Interviewer: The target is acyl carrier protein from Campylobacterales: MTRLEFDKKIKELDLTRKTFAEIANVSYSGISTNWKDDKEIPSWVEPFLYYYEKSKTFDTFLSAIEKYKDKD

The starting minibinder is: SDAEIARKAKKVDKAVDKLENSELKDAPKLIAETLALALDLFKEIDKTVAEAKKNGEPNSKIMGYKLLKYKYKVKFTDGLAVIKQKKANQ

Here is the predicted structure of the unmutated complex.
């Protein structure tokens, strides 16, 4: 995954580099300094974003159940 | 703890398998049971992350717990998708 692909993906997920760093428990300054356009980003990042994105379906499901239950 | 996470994850694994192989009449009850087990697993993971942060454990370990939680959320919704497909084929 390239730096450009990473920036596009987090924007699609409504994340900034800062919020991604908080979610993944990594240093924000490390992202800005070490993840440059001429280097591939760490290999763990792509699967992390994949599961983060797909996990949103669970959150939506749970919210819908609680909202529906409260309405009744 | 890692041991409690492993135990509770196995319970979710078994519950999802049972749900995926269930008859449609049993699915609502099994969905509710599986959700309860998943939420219990997630509480244990969150507790373990909080303890790891307090104890200064490596960021890679904390990230691993967060990823595990995401994976089990996906496992639950994949199980629901199986049931939705069965209902659609009815």
């Amino acid at each position: 995954m390239t730096r450009l692909e990473f920036d596009k993906k987090i924007k699609e997920l409504d994340l900034t580099r800062k919020t991604f760093a908080e979610i993944a428990n990594v240093s924000y300054s490390g992202i800005s300094t070490n993840w440059k356009d001429d280097k591939e980003i760490p290999s763990w990042v792509e699967p992390f974003l994949y599961y983060y994105e797909k996990s949103k379906t669970f959150d939506t499901f749970l919210s819908a159940i609680e909202k529906y239950k409260d309405k009744d | 703890s890692d041991a409690e996470i492993a135990r509770k994850a196995k319970k979710v694994d078994k519950a999802v398998d049972k749900l995926e192989n269930s008859e449609l009449k049993d699915a609502p009850k099994l969905i509710a049971e599986t959700l309860a087990l998943a939420l219990d697993l997630f509480k244990e993971i969150d507790k373990t992350v909080a303890e790891a942060k307090k104890n200064g454990e490596p960021n890679s370990k904390i990230m691993g717990y967060k990823l595990l939680k995401y994976k089990y959320k996906v496992k639950f919704t994949d199980g629901l998708a199986v049931i939705k497909q069965k209902k659609a084929n009815q």

Designer: All structures and binding outcomes here are computed predictions, not measurements.

Interviewer: The first variant changes the binder's phenylalanine 42 to leucine, methionine 63 to arginine, valine 74 to glycine and threonine 77 to alanine. What happens?

Designer: Originally, Phe42 touches target Phe58, and Met63 target Trp44 and Phe48. Val74 meets target Tyr51, Lys54 and Ser55, and Thr77 target Thr57 and Phe58. The variant ranks about level with the start, which remains the reference, the best design so far. Arg63 adds a hydrogen bond to the backbone of target Ala24, but Gly74 only grazes the target and Ala77 loses Phe58. Gains and losses may cancel.

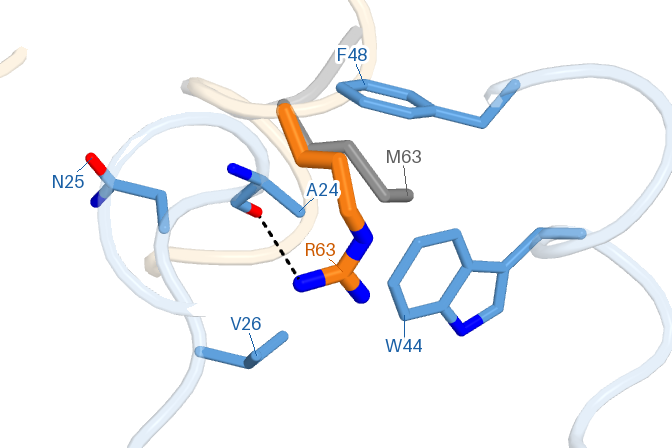
Methionine 63 to arginine, with the old side chain gray, the new orange, and target residues including Ala24, Trp44 and Phe48 blue. The close-ups each come from a single predicted structure, whose polar contacts are dashed; the text goes by what most predictions agree on, which may be fewer bonds.

Interviewer: What about aspartate 46 to glutamate?

Designer: Asp46, in the binder's second helix, has no persistent target contact. The ranking hardly moves. Glutamate keeps the charge and likewise stays off the target.

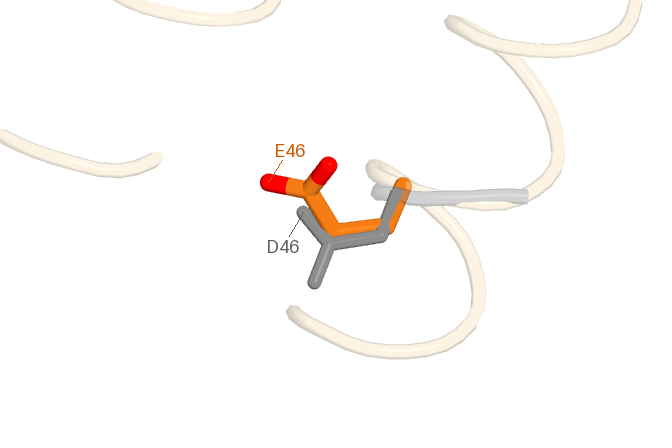
Aspartate 46 to glutamate, with no target residue nearby.

Interviewer: And tyrosine 70 to serine?

Designer: Tyr70, in the third helix, lies against target Phe48, Tyr51, Tyr52 and Ser55. The replacement ranks far worse, and no reliable binding arrangement emerges. Small, polar serine probably leaves that aromatic patch uncovered.

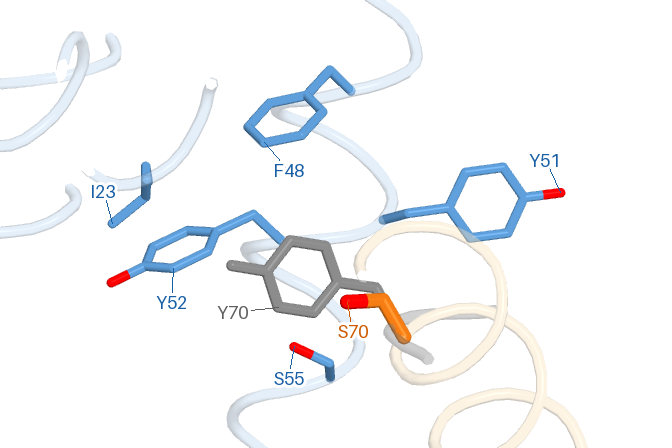
Tyrosine 70 to serine, beside target Phe48, Tyr51 and Tyr52.

Interviewer: How does phenylalanine 42 to leucine fare alone?

Designer: The ring rests on target Phe58, and replacing it is predicted to be roughly neutral. Leucine keeps that contact, suggesting that it needs no aromatic ring.

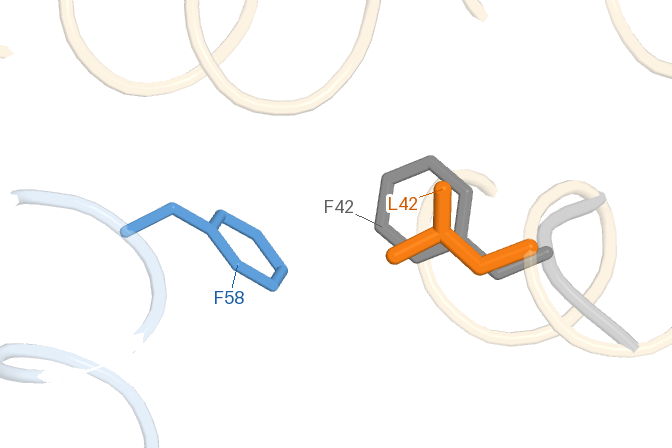
Phenylalanine 42 to leucine, beside target Phe58.

Interviewer: And methionine 63 to arginine alone?

Designer: Met63 reaches from the third helix to target Trp44 and Phe48. This is a large predicted gain, and the variant becomes the reference. Arginine keeps both contacts and hydrogen-bonds to the backbone of target Ala24 and Asn25. Its long stem apparently substitutes for methionine while its tip donates bonds that methionine cannot. The first variant's other replacements, taken together, seem to have masked this benefit.

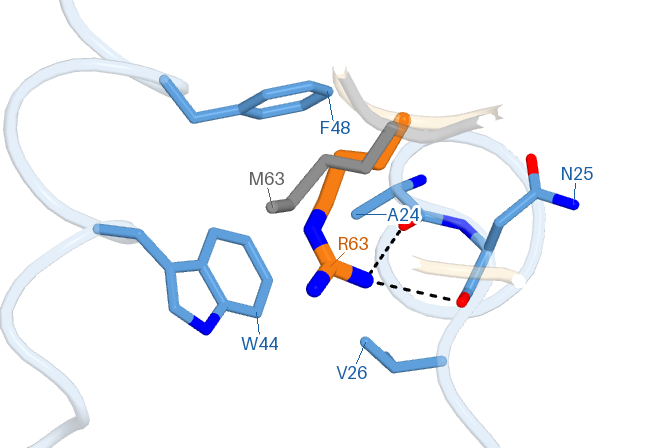
Methionine 63 to arginine, among target Ala24, Asn25, Trp44 and Phe48.

Interviewer: Next come leucine 39 to tryptophan, asparagine 59 to glutamine, arginine 63 to tyrosine and phenylalanine 76 to valine.

Designer: Leu39 touches target Phe58 and Leu62, Asn59 target Asn25, and Phe76 target Phe58 and Phe61, while Arg63 makes its backbone bonds. The calculation strongly disfavors the combination and cannot place it reliably. Losing arginine's bonds may contribute, but no replacement is isolated.

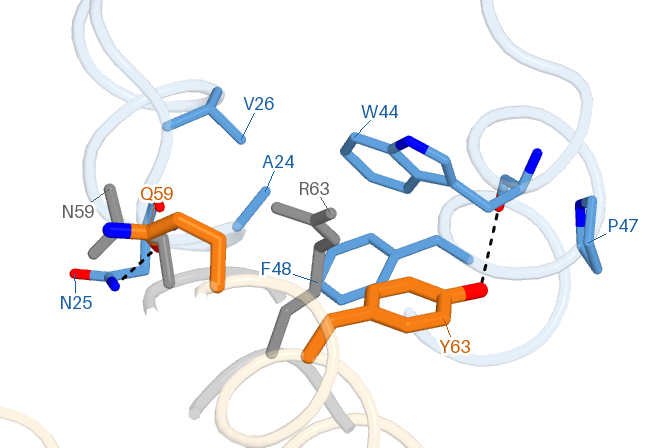
Arginine 63 to tyrosine and asparagine 59 to glutamine, near target Asn25, Trp44 and Phe48.

Interviewer: What of isoleucine 62 to arginine, arginine 63 to proline, threonine 77 to isoleucine and leucine 80 to glutamate?

Designer: Ile62 and Arg63 both meet target Asn25, Thr77 touches target Thr57 and Phe58, and Leu80 covers target Phe61. The predicted loss is large, with no dependable complex. Proline may disrupt the helix, and glutamate brings charge to a nonpolar contact.

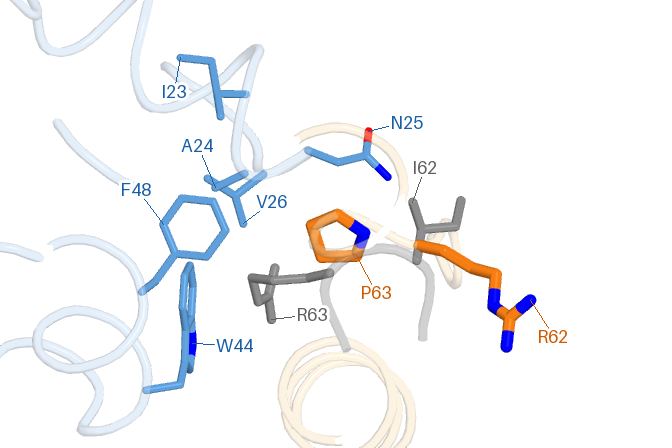
Arginine 63 to proline and isoleucine 62 to arginine, near target Ala24, Asn25 and Trp44.

Interviewer: And alanine 32 to glutamate, leucine 68 to alanine, tyrosine 70 to leucine and threonine 77 to alanine?

Designer: Ala32 and Leu68 make no lasting target contact. Tyr70 covers the aromatic patch, and Thr77 meets target Thr57 and Phe58. This variant ranks better, so all four replacements enter the reference. Leu70 retains target Phe48, Tyr51 and Tyr52, Ala77 retains target Thr57, and the other two remain off the interface. Leucine plausibly supplies the nonpolar bulk that serine lacks, though the gain belongs to the group.

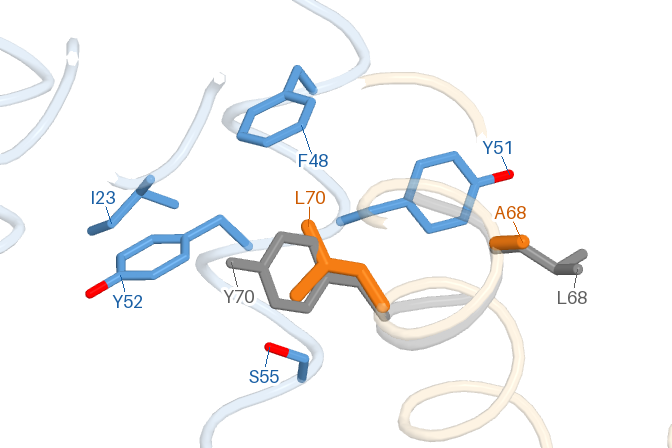
Tyrosine 70 to leucine and leucine 68 to alanine, with target Phe48, Tyr51 and Tyr52.

Interviewer: What does alanine 50 to lysine do?

Designer: Ala50 sits in the second helix, away from the target. The prediction is essentially unchanged, and the added charge finds no target partner.

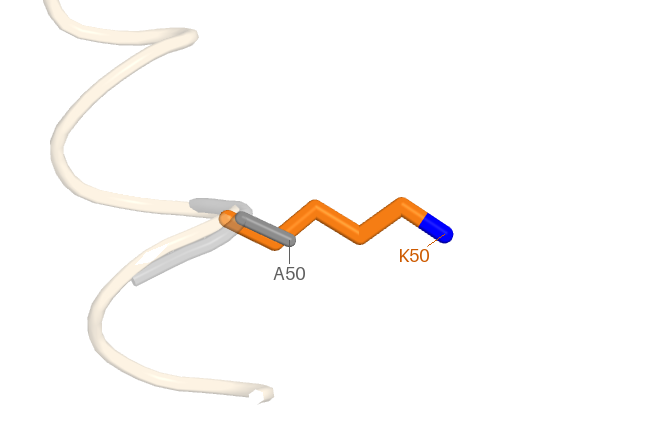
Alanine 50 to lysine, with no target residue nearby.

Interviewer: And valine 49 to isoleucine?

Designer: Val49 also lies outside the interface. The variant ranks about the same, with isoleucine equally out of contact, so the reference stands.

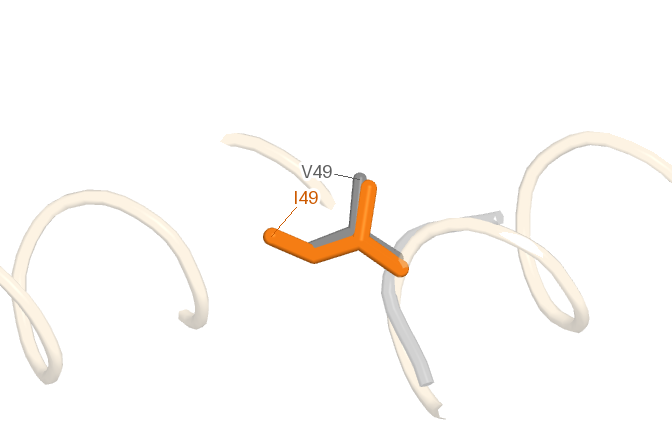
Valine 49 to isoleucine, with no target residue in range.

Interviewer: How about leucine 35 to tyrosine?

Designer: Leu35, in the second helix, nestles against target Phe58 and Phe61. The replacement is expected to hurt badly. Tyrosine instead touches target Leu62 and hydrogen-bonds to target Glu66, while binder Leu39 and Ala77 lose their contacts. The larger ring probably disturbs more packing than its new bond repays.

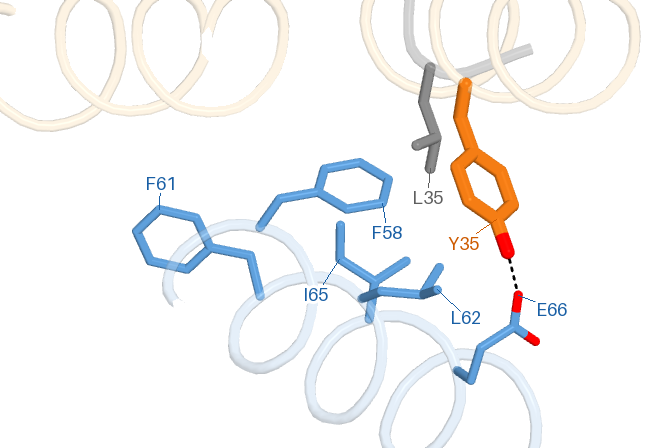
Leucine 35 to tyrosine, near target Phe58, Phe61, Leu62 and Glu66.

Interviewer: Take asparagine 59 to tyrosine, arginine 63 to tryptophan, lysine 73 to valine and leucine 80 to tryptophan.

Designer: Asn59 and Arg63 hydrogen-bond to target Asn25, Lys73 forms a salt bridge with target Asp59, and Leu80 touches target Phe61. This ranks far worse, and its placement is uncertain. Lost polar bonds or crowding by the large rings could be responsible.

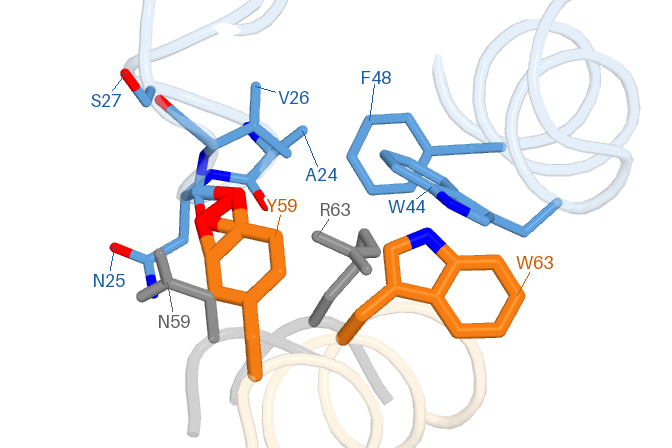
Arginine 63 to tryptophan and asparagine 59 to tyrosine, near target Asn25, Trp44 and Phe48.

Interviewer: What about leucine 35 to phenylalanine, asparagine 59 to aspartate, arginine 63 to lysine and leucine 70 to isoleucine?

Designer: Both leucines contact target aromatic rings, while Asn59 and Arg63 bond to target Asn25. The set is heavily disfavored and yields no trustworthy complex. Similar side chains may not be interchangeable here: lysine lacks arginine's broad bonding tip, and aspartate lacks asparagine's donor group. Their separate effects are unknown.

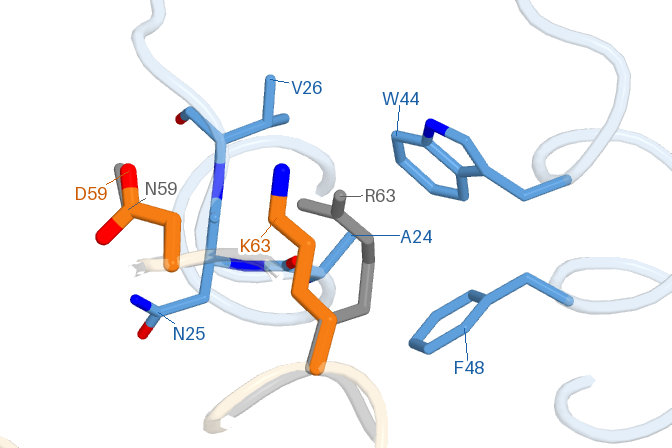
Arginine 63 to lysine and asparagine 59 to aspartate, laid onto the reference's pose near target Ala24, Asn25 and Trp44.

Interviewer: And isoleucine 62 to tyrosine?

Designer: Ile62 leans on Asn25 in a target loop. The result is a large predicted loss. Tyrosine still touches Asn25, but binder Asn59 and Arg63 lose their hydrogen bonds to it, perhaps because the ring upsets the local fit.

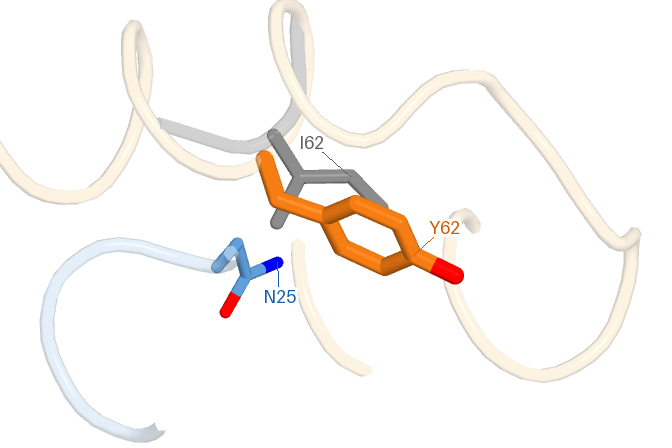
Isoleucine 62 to tyrosine, beside target Asn25.

Interviewer: What happens with lysine 73 to asparagine?

Designer: Lys73 lies along target Ser55 and Phe58 and pairs with target Asp59. Asparagine ranks far worse. A hydrogen bond replaces the salt bridge, its Phe58 contact disappears, and binder Leu35 and Leu39 lose their packing. New contacts, including a salt bridge from binder Asp78 to target Lys54, do not compensate. Lysine's reach and charge probably both matter.

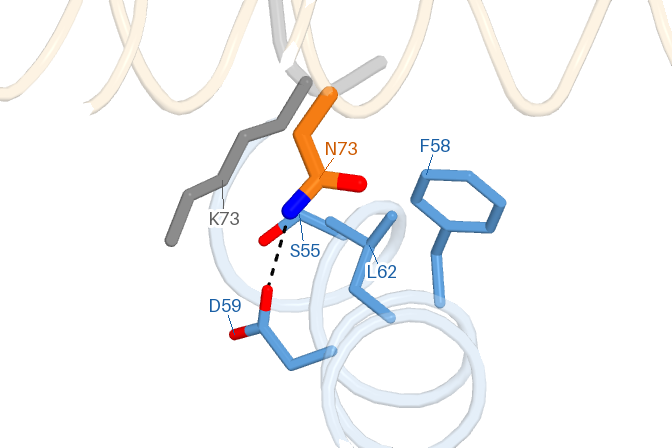
Lysine 73 to asparagine, near target Ser55, Phe58 and Asp59.

Interviewer: And phenylalanine 42 to serine, isoleucine 62 to arginine, lysine 73 to arginine and phenylalanine 76 to isoleucine?

Designer: Phe42 touches target Phe58, Ile62 target Asn25, Lys73 target Asp59, and Phe76 target Phe58 and Phe61. The calculation strongly disfavors this variant. Both arginines preserve the old contacts, salt bridge included, but Ser42 leaves the target and Ile76 loses Phe61. Thinner nonpolar packing is one plausible cause.

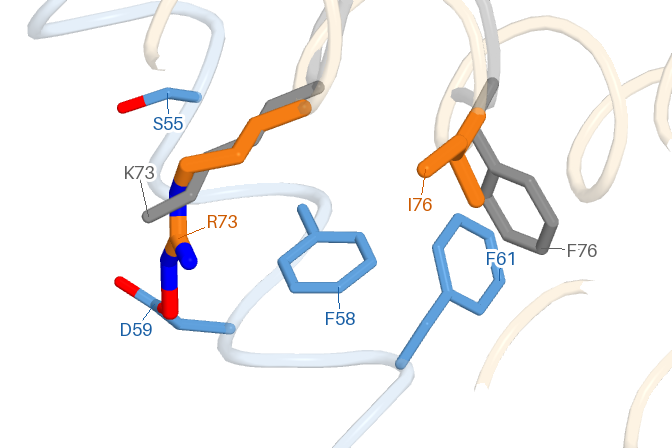
Lysine 73 to arginine and phenylalanine 76 to isoleucine, near target Phe58, Asp59 and Phe61.

Interviewer: What of isoleucine 62 to glutamate, arginine 63 to alanine, leucine 70 to valine and lysine 73 to alanine?

Designer: Ile62 and Arg63 engage the target's Asn25 loop, Leu70 its aromatic patch, and Lys73 its Asp59. Together these replacements are expected to hurt greatly, and no convincing arrangement appears. The shorter side chains probably give up several anchors at once.

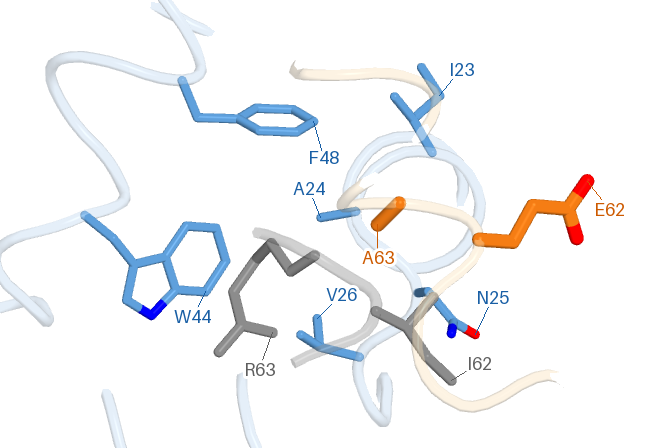
Arginine 63 to alanine and isoleucine 62 to glutamate, near target Ala24, Asn25 and Trp44.

Interviewer: Which design ranks best overall?

Designer: The reference carrying Glu32, Arg63, Ala68, Leu70 and Ala77. It ranks far better than the start, with a confidently predicted interface: SDAEIARKAKKVDKAVDKLENSELKDAPKLIEETLALALDLFKEIDKTVAEAKKNGEPNSKIRGYKLAKLKYKVKFADGLAVIKQKKANQ

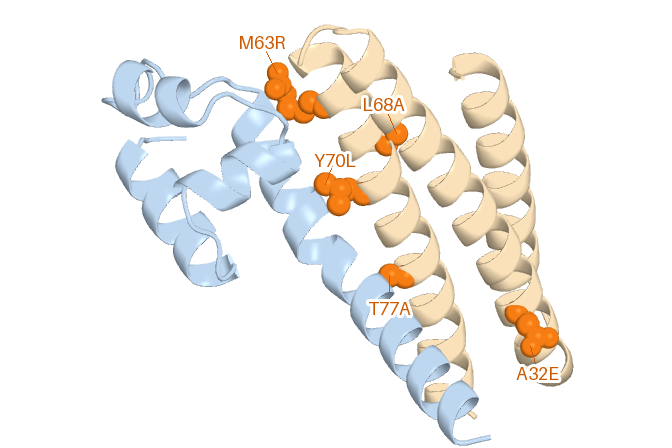
The final complex, with the target pale blue, the binder pale orange and the changed side chains as orange spheres.

Interviewer: So what does this target want from a binder?

Designer: Most clearly, the predictions favor arginine at binder position 63, lying against target Trp44 and Phe48 while bonding to the backbone of Ala24 and Asn25. Binder Asn59, Ile62 and Lys66 engage the same region. They also favor a sizeable hydrophobic residue such as leucine at 70, and a long, positive side chain at 73 facing target Asp59.

Binder Leu35, Leu39, Phe42, Phe76 and Leu80 provide nonpolar cover for target Phe58, Phe61 and Leu62, with leucine also tolerated at 42. The predictions argue against tyrosine at binder positions 35 or 62 and short polar residues at 70 or 73, while single replacements away from the interface make little difference.